Interviewer: A proline sits amid this site, in a loop with hydrophobic and acidic neighbours. The target is a bacterial blue (type 1) copper domain-containing protein.

Its sequence is: MPRFHNSGESSPDKVFERDTWVNADDIPHLVSEKDGKFRSSALDTDEKFSQTLSTAGTVEYFCMIHPKMTGKIVVTP

The starting minibinder, 80 residues long, is: SAVVQAFYEALAKVAQRVPRQVAEGKESKDSILRAVRYIKGPLRRAAEEAARARGMSDEDRRLLRRMDRLEAALLRLVRQ

Here is the predicted structure of the unmutated complex.
């Protein structure tokens, strides 16, 4: 159930990935990392939030006002 | 609280739709009403849980009042 569309760009010379969330819903959402490492402002329809992810592993996120709306990104080396 | 502030930010974004949609000539009443309801339901639940757990802070009470005023203003604009 896609409320956000995520795309990533990575560099093979570095452990990092730049990800962009786009709100496809007609309701505002936020992107919050589960441990508080980052959060977006409220994003209305078609608004975007970008974050550079520099640690390999799984990044879990959720919407703070809709906490059952969760997702994850796997950042590879 | 960060949660109550997040709800305020979301409602403020819905409010910003009004001048944008008017400028674009789009009909928006149902989408605004739906978004307001979808935000306010979870907010009420989160505020009740916080009050039971630790009581409401003065900041949260102030934010909730601002959100009530913003909601009322949105409903008035949609009915014009």
């Amino acid at each position: 159930m896609p409320r956000f569309h995520n795309s990533g760009e990575s560099s093979p010379d570095k452990v990092f990935e730049r990800d962009t969330w786009v709100n496809a819903d007609d309701i505002p959402h936020l992107v919050s990392e589960k441990d508080g490492k980052f959060r977006s402002s409220a994003l209305d329809t078609d608004e975007k939030f970008s974050q550079t992810l520099s640690t390999a592993g799984t990044v879990e996120y959720f919407c703070m006002i809709h906490p059952k709306m969760t997702g994850k990104i796997v950042v590879t080396p | 609280s960060a949660v109550v502030q997040a709800f305020y930010e979301a409602l403020a974004k819905v409010a910003q739709r009004v001048p944008r949609q008017v400028a674009e000539g789009k009909e928006s009443k149902d989408s605004i009403l739906r978004a307001v309801r979808y935000i306010k339901g979870p907010l009420r639940r989160a505020a009740e849980e916080a009050a039971r757990a630790r009581g409401m802070s003065d900041e949260d009470r102030r934010l909730l009042r601002r959100m009530d005023r913003l909601e009322a203003a949105l409903l008035r604009l949609v009915r014009q």

How do they meet?

Designer: Two binder helices cover that proline, Pro28, and the target's Ile27, Leu30, Met64 and Ile65, with salt bridges around them. Every structure and binding outcome here comes from computation, not measurement.

Interviewer: The first candidate edits the binder with Ala6Val, Arg17Asn and Ile39Val. Ala6 rests on target Leu30 and Met64, Arg17 bonds to target Asp44 and the Asp26 backbone, and Ile39 meets Pro28.

Designer: It is expected to be a much weaker binder, with no reliable placement. Asparagine's lack of charge and reach may contribute.

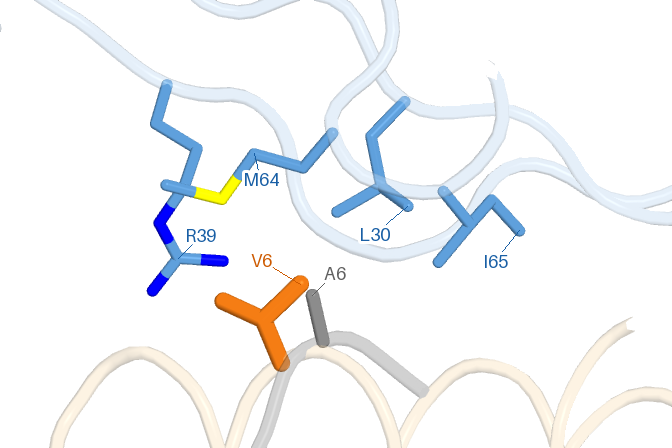
Ala6Val near target Leu30 and Met64, with the old side chain gray, the new orange and target residues blue. Dashes in these pictures mark polar contacts in a single prediction; the text follows the consensus of the predictions, so the two can differ.

Interviewer: What about Ala2Ile, Ala10Val and Lys13His? Ala2 touches target Met64, Ala10 grazes target Pro28, Ala42 and Ile65, and Lys13 pairs with target Glu47.

Designer: The prediction is a far weaker binder whose position is uncertain. Histidine, short and mostly neutral, probably cannot keep that salt bridge.

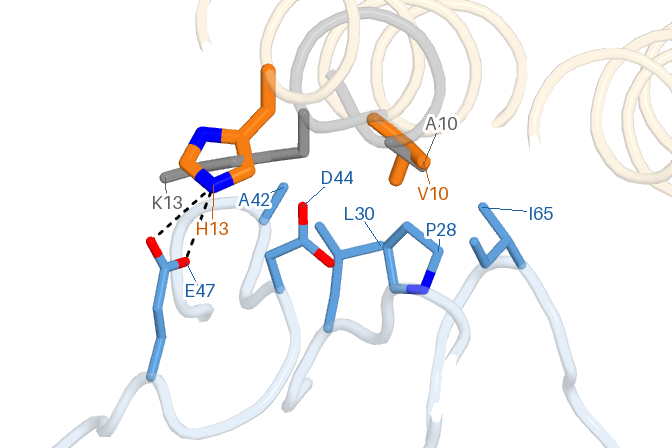
Lys13His and Ala10Val near target Pro28, Ala42 and Glu47.

Interviewer: And Val36Ile, Tyr38Arg and Ala50His? Only Tyr38 has steady contacts, hydrogen bonding to target Arg3 and lying against Ile27 and His66.

Designer: This is expected to be a much stronger binder, and all three edits enter the running best. Arg38 forms salt bridges with target Asp25 and Asp26, touches Ile27 and makes a backbone hydrogen bond with His66. Matching the acidic loop plausibly outweighs the like charge of nearby target Arg3. Neither other edit makes steady contact, though both could contribute.

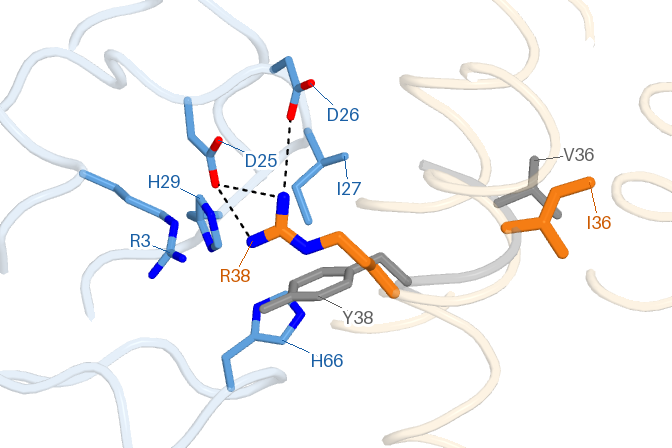
Tyr38Arg and Val36Ile, with target Arg3, Asp25, Asp26 and His66.

Interviewer: Take Ala2Leu, Arg34Ser and Arg38Ser. Ala2 now skims target Arg39 and Met64, while both binder arginines pair with target Asp26.

Designer: Expect a much weaker binder. Leu2 packs against target Met64, and Ser38 keeps Ile27 and His66, but neither serine can form a salt bridge. Binder Arg17 gains one with Asp26, apparently too little to replace the lost charge.

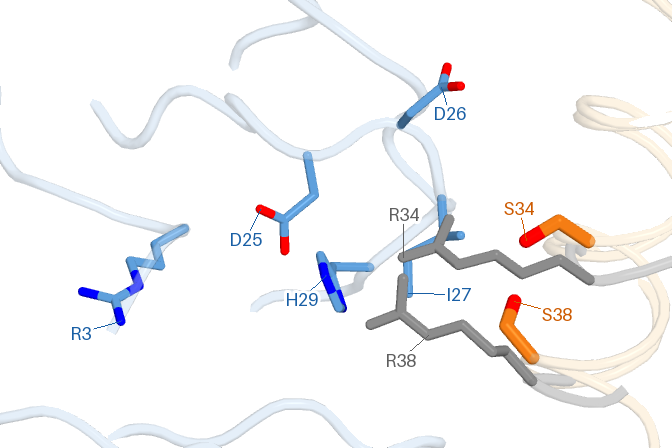
Arg38Ser and Arg34Ser near target Asp25, Asp26 and Ile27.

Interviewer: What of Glu27Pro, Pro42Ala and Ala72Pro? Only Pro42 reaches the target, brushing Ile65 and His66.

Designer: A far weaker binder is predicted. Binder Ala42 brushes the same pair, but Arg17 loses its packing with target Asp44, and Arg38 its bond with His66. Proline at 72 may distort the third helix.

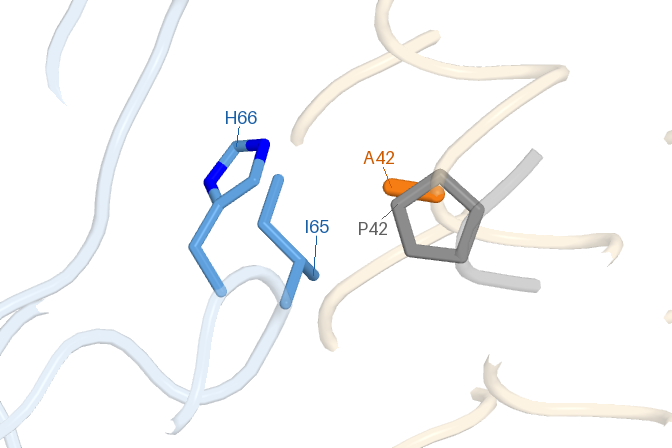
Pro42Ala beside target Ile65 and His66.

Interviewer: Consider Glu9His, Val14Leu and Arg38Asn. Glu9 bonds to the target's Arg39 and Ala42 backbone, Val14 touches Pro28, and Arg38 holds the acidic loop.

Designer: That candidate is expected to be a much weaker binder and has no dependable pose. Removing two salt-bridging side chains is a likely cause.

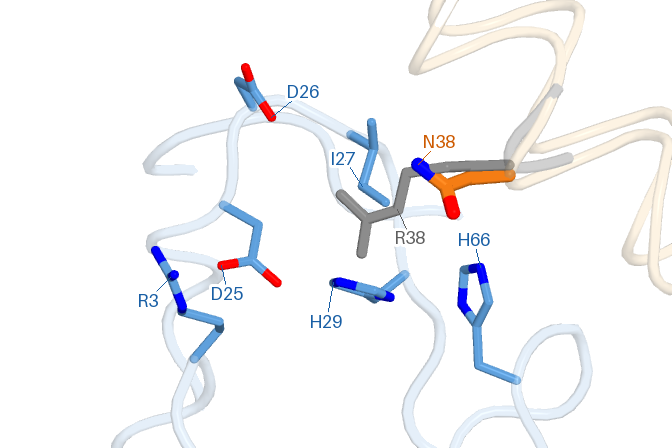
Arg38Asn near target Asp25, Asp26 and His66.

Interviewer: How about Ile39Val, Lys40Phe and Pro42Ala? Ile39 now grazes target Pro28 and Ile65, Pro42 grazes Ile65 and His66, and Lys40 has no steady partner.

Designer: It is expected to be a stronger binder and becomes the running best. Binder Ala42 and Leu43 now pack against target Ile27, Val39 skims Asp26 and Pro28, and Phe40 makes no lasting contact. Lys13 loses its packing with target Pro28, Arg38 its packing with Ile27, and Arg34 its bridge to Asp26. Removing proline may let the second helix settle, but Pro42Ala also appears in a much weaker candidate, so context matters.

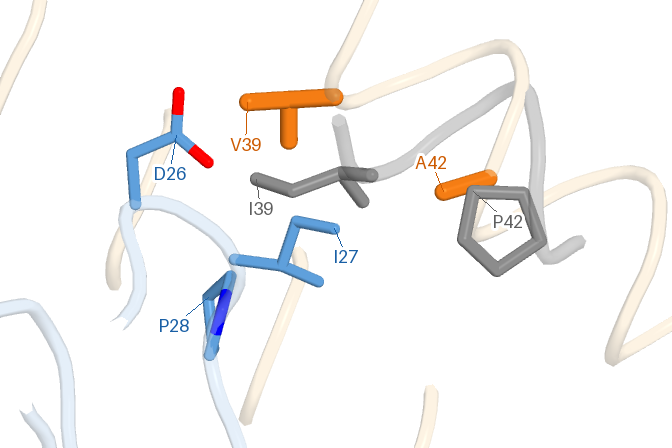
Pro42Ala and Ile39Val near target Asp26, Ile27 and Pro28, with the old binder laid onto the new pose.

Interviewer: Next are Ala6Leu, Ala10Glu and Ala46Gly. On the target, Ala6 meets Leu30 and Met64, Ala10 meets Pro28, and Ala46 skims Ile65 and His66.

Designer: The expectation is a much weaker binder, without a trustworthy pose. Larger side chains may crowd the hydrophobic patch, and glycine may loosen the helix.

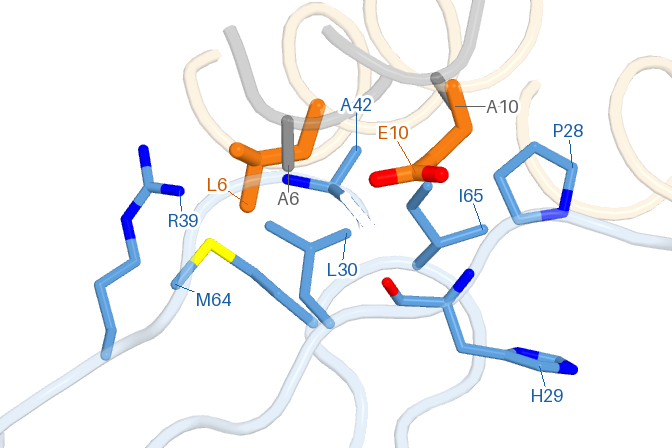
Ala10Glu and Ala6Leu, laid onto the earlier pose, near target Pro28, Leu30 and Met64.

Interviewer: And Ala6Leu with Glu9Asp and Val14Arg? The old residues contact target Leu30, Arg39 and Pro28, respectively.

Designer: A much weaker binder is expected, and the pose shifts. Leu6 only grazes the target and Asp9 has no steady partner. Arg14 bonds to target Asp44 and takes the Asp26 backbone from Arg17, while binder Phe7 gains target Pro28, His29 and Leu30. Added bulk may displace the first helix.

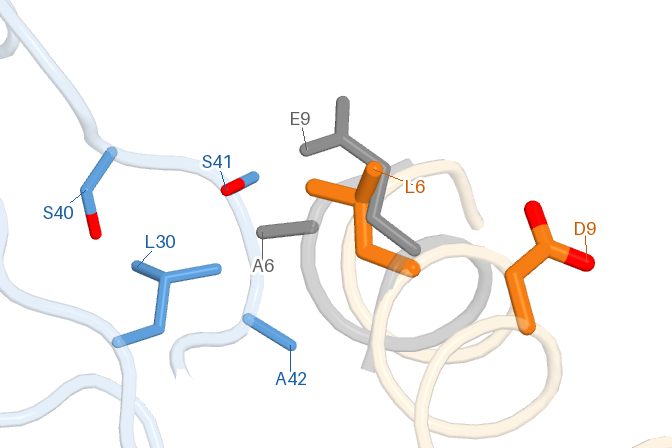
Ala6Leu and Glu9Asp near target Leu30, Ser40 and Ala42, with the old binder laid onto the new pose.

Interviewer: What about Glu9Asp, Ala10Ser and Leu43Lys, where the old residues meet target Arg39, Pro28 and Ile27, respectively?

Designer: It is predicted to be a far weaker binder, and cannot be placed reliably. Aspartate may fall short of target Arg39, while the other edits bring polar groups to hydrophobic contacts.

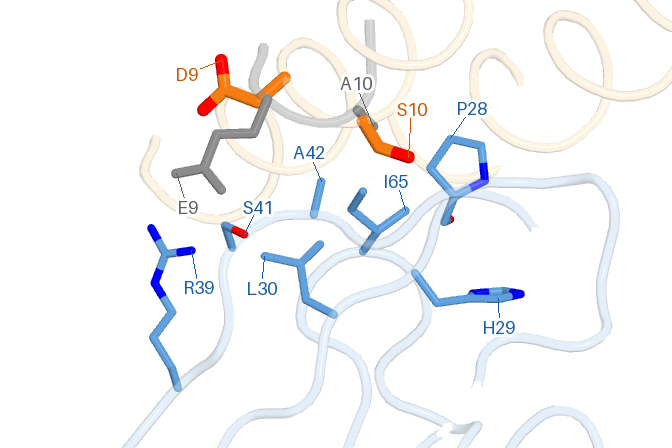
Glu9Asp and Ala10Ser, laid onto the earlier pose, near target Pro28, Arg39 and Ala42.

Interviewer: Take Ala2Arg, Lys13Leu and Glu49Ala. Ala2 brushes target Met64 and Glu49 target Lys68. Lys13 lies along target Ala42 and Asp44, pairing with Glu47.

Designer: Expect a far weaker binder, with uncertain contacts. Leucine cannot pair with Glu47, which may explain part of it.

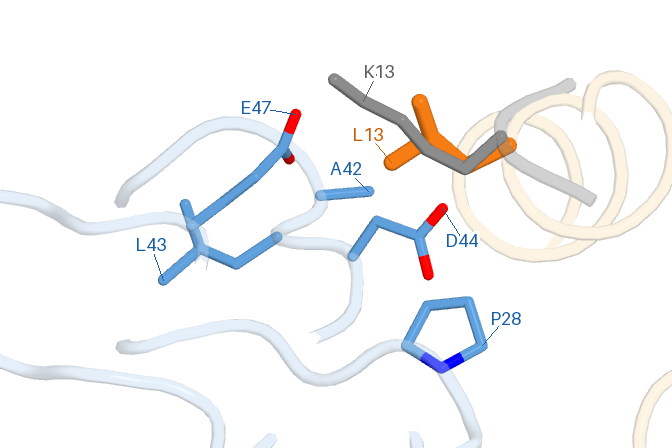
Lys13Leu near target Ala42, Asp44 and Glu47.

Interviewer: How do Phe7Tyr, Arg17Lys and Glu49Asp fare? Phe7 rests on target Ile65, Arg17 links target Asp26 and Asp44, and Glu49 skims Lys68.

Designer: They give a much weaker predicted binder with no settled pose. Lysine keeps the charge but perhaps cannot span two partners as arginine's branched tip does.

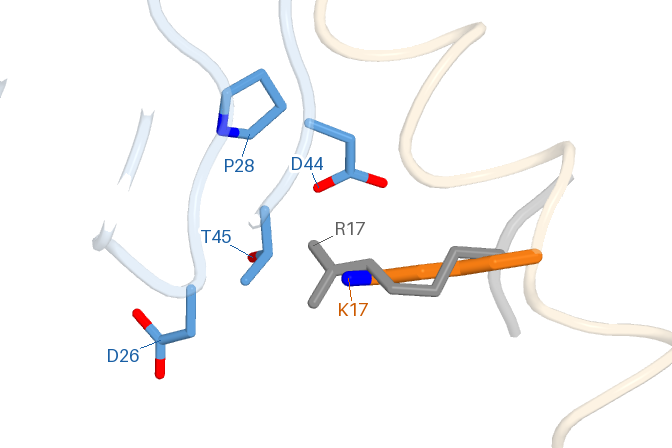
Arg17Lys near target Asp26 and Asp44.

Interviewer: And Phe7Tyr with Leu33Val and Met56Glu? Only Phe7 has a steady partner, target Ile65.

Designer: This too is expected to be a much weaker binder. Tyr7 still touches Ile65, yet Glu9 loses the target's Ala42 backbone, Arg38 loses Asp26, and binder Ala42 loses Ile27. Contacts at the edited positions don't explain those losses.

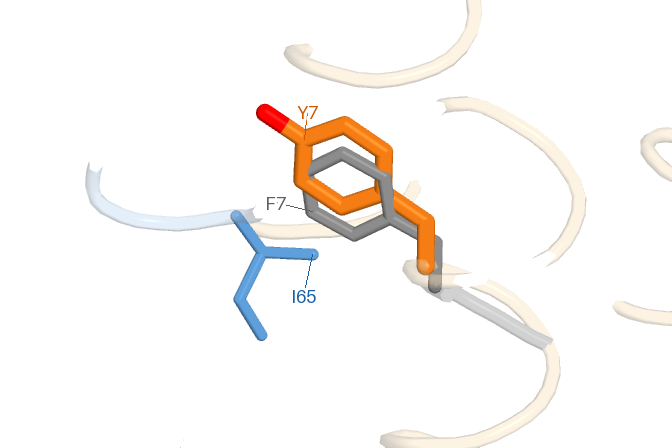
Phe7Tyr beside target Ile65.

Interviewer: Consider Phe7Trp, Glu9Lys and Val39Ile. Phe7 meets target Ile65, Glu9 pairs with target Arg39, and Val39 skims Asp26 and Pro28.

Designer: The prediction is a far weaker binder, lacking a credible placement. Lysine at 9 probably repels target Arg39.

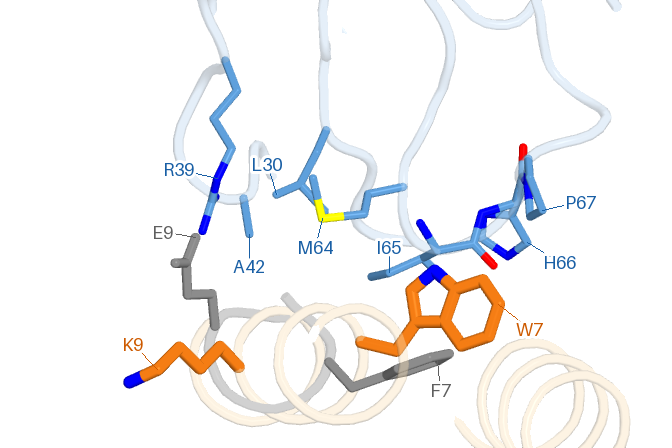
Glu9Lys and Phe7Trp, laid onto the earlier pose, near target Arg39 and Ile65.

Interviewer: What of Glu9Ile, Ala10Val and Glu49Leu? The old residues bridge to target Arg39, touch Pro28 and graze Lys68, respectively.

Designer: A much weaker binder is expected, its pose unresolved. Isoleucine's side chain can make neither of Glu9's polar bonds, a likely cost.

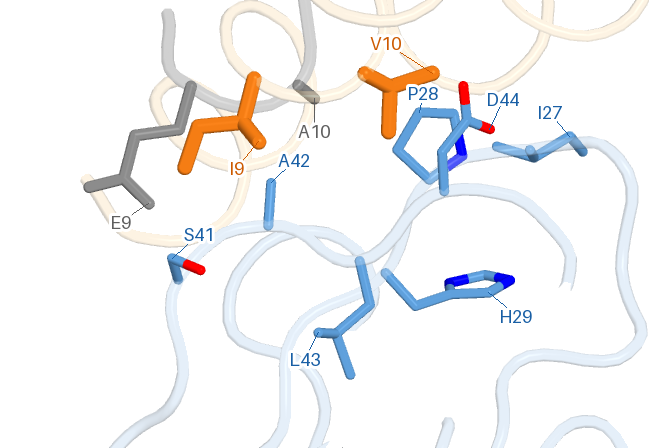
Glu9Ile and Ala10Val, laid onto the earlier pose, near target Pro28 and Ala42.

Interviewer: And Phe7Met, Ala10Lys and Lys13Leu, replacing partners of target Ile65, Pro28 and Glu47?

Designer: That is expected to be a far weaker binder, with no clear docking position. A long charged residue beside Pro28 may compound the loss of Lys13's salt bridge.

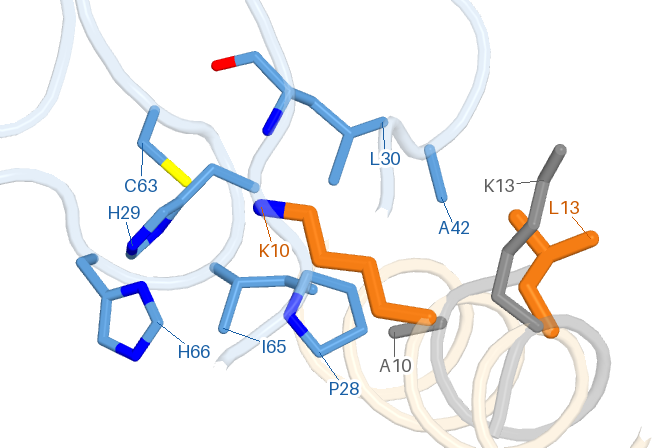
Lys13Leu and Ala10Lys, laid onto the earlier pose, near target Pro28, Ala42 and Ile65.

Interviewer: How about Glu9Val, Lys13Tyr and Val39Ile? Glu9 and Lys13 pair with target Arg39 and Glu47, while Val39 brushes Asp26 and Pro28.

Designer: Expect a much weaker binder. No pose is reliable, plausibly because both charge pairs are removed.

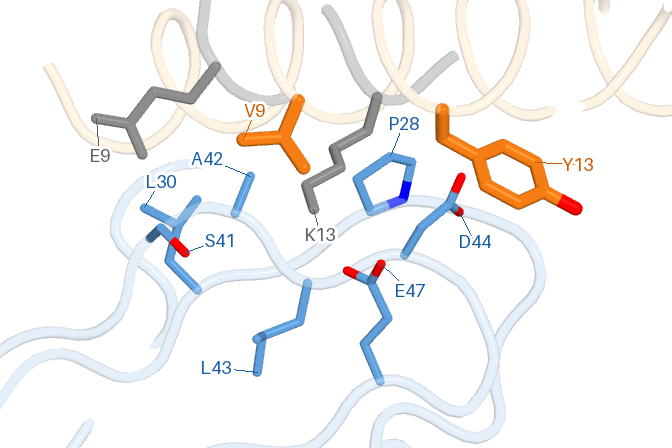
Lys13Tyr and Glu9Val, laid onto the earlier pose, near target Ala42, Asp44 and Glu47.

Interviewer: Take Ala10Val, Ser31Asp and Ala46Asn. Ala10 touches target Pro28, Ser31 has no steady partner, and Ala46 grazes target Ile65 and His66.

Designer: It is expected to be a weaker binder, so the running best stays. Val10 packs against target Pro28 and Ile65, Asn46 hydrogen bonds to His66, and Lys13 regains Pro28. However, binder Ala42 and Leu43 both leave Ile27. The added bulk may lift the second helix, costing more than the new contacts bring.

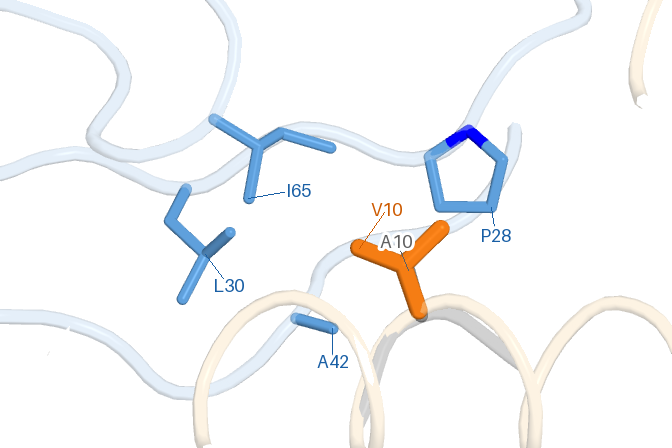
Ala10Val near target Pro28 and Ile65.

Interviewer: Which design is best overall?

Designer: The one carrying Val36Ile, Tyr38Arg, Ile39Val, Lys40Phe, Pro42Ala and Ala50His. Its interface is confidently modelled, and it is expected to be a much stronger binder than the start.

Its sequence is: SAVVQAFYEALAKVAQRVPRQVAEGKESKDSILRAIRRVFGALRRAAEEHARARGMSDEDRRLLRRMDRLEAALLRLVRQ

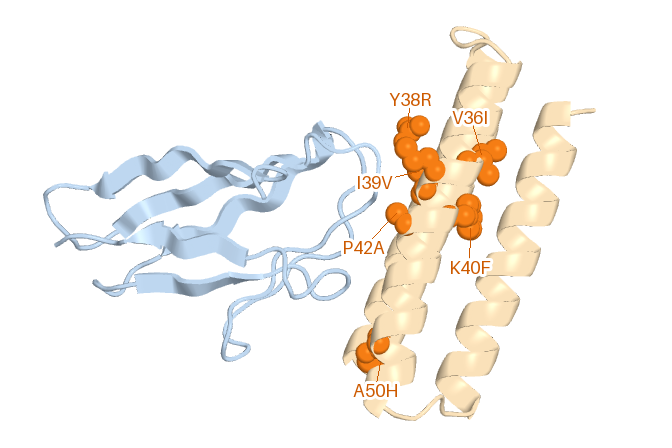
The final complex, with the target pale blue, the binder pale orange and side chains that differ from the start as orange spheres.

Interviewer: What does this target want from a binder?

Designer: The edits come in groups, so individual preferences are inferences. On the first helix, the predictions favor a close hydrophobic fit: Val3 and Ala6 against target Met64, Ala6 also against Leu30, Phe7 against Ile65, and Ala10 and Val14 against Pro28. On the second, they favor nonpolar Ala42 and Leu43 against target Ile27.

Around that patch they favor long charged side chains: Glu9 for target Arg39, Lys13 for Glu47, Arg17 for Asp44 and the Asp26 backbone, and Arg38 for Asp26. They disfavor shortening, neutralizing or reversing those charged residues, enlarging binder positions 6, 10 or 14, replacing Phe7, and probably putting proline inside a helix.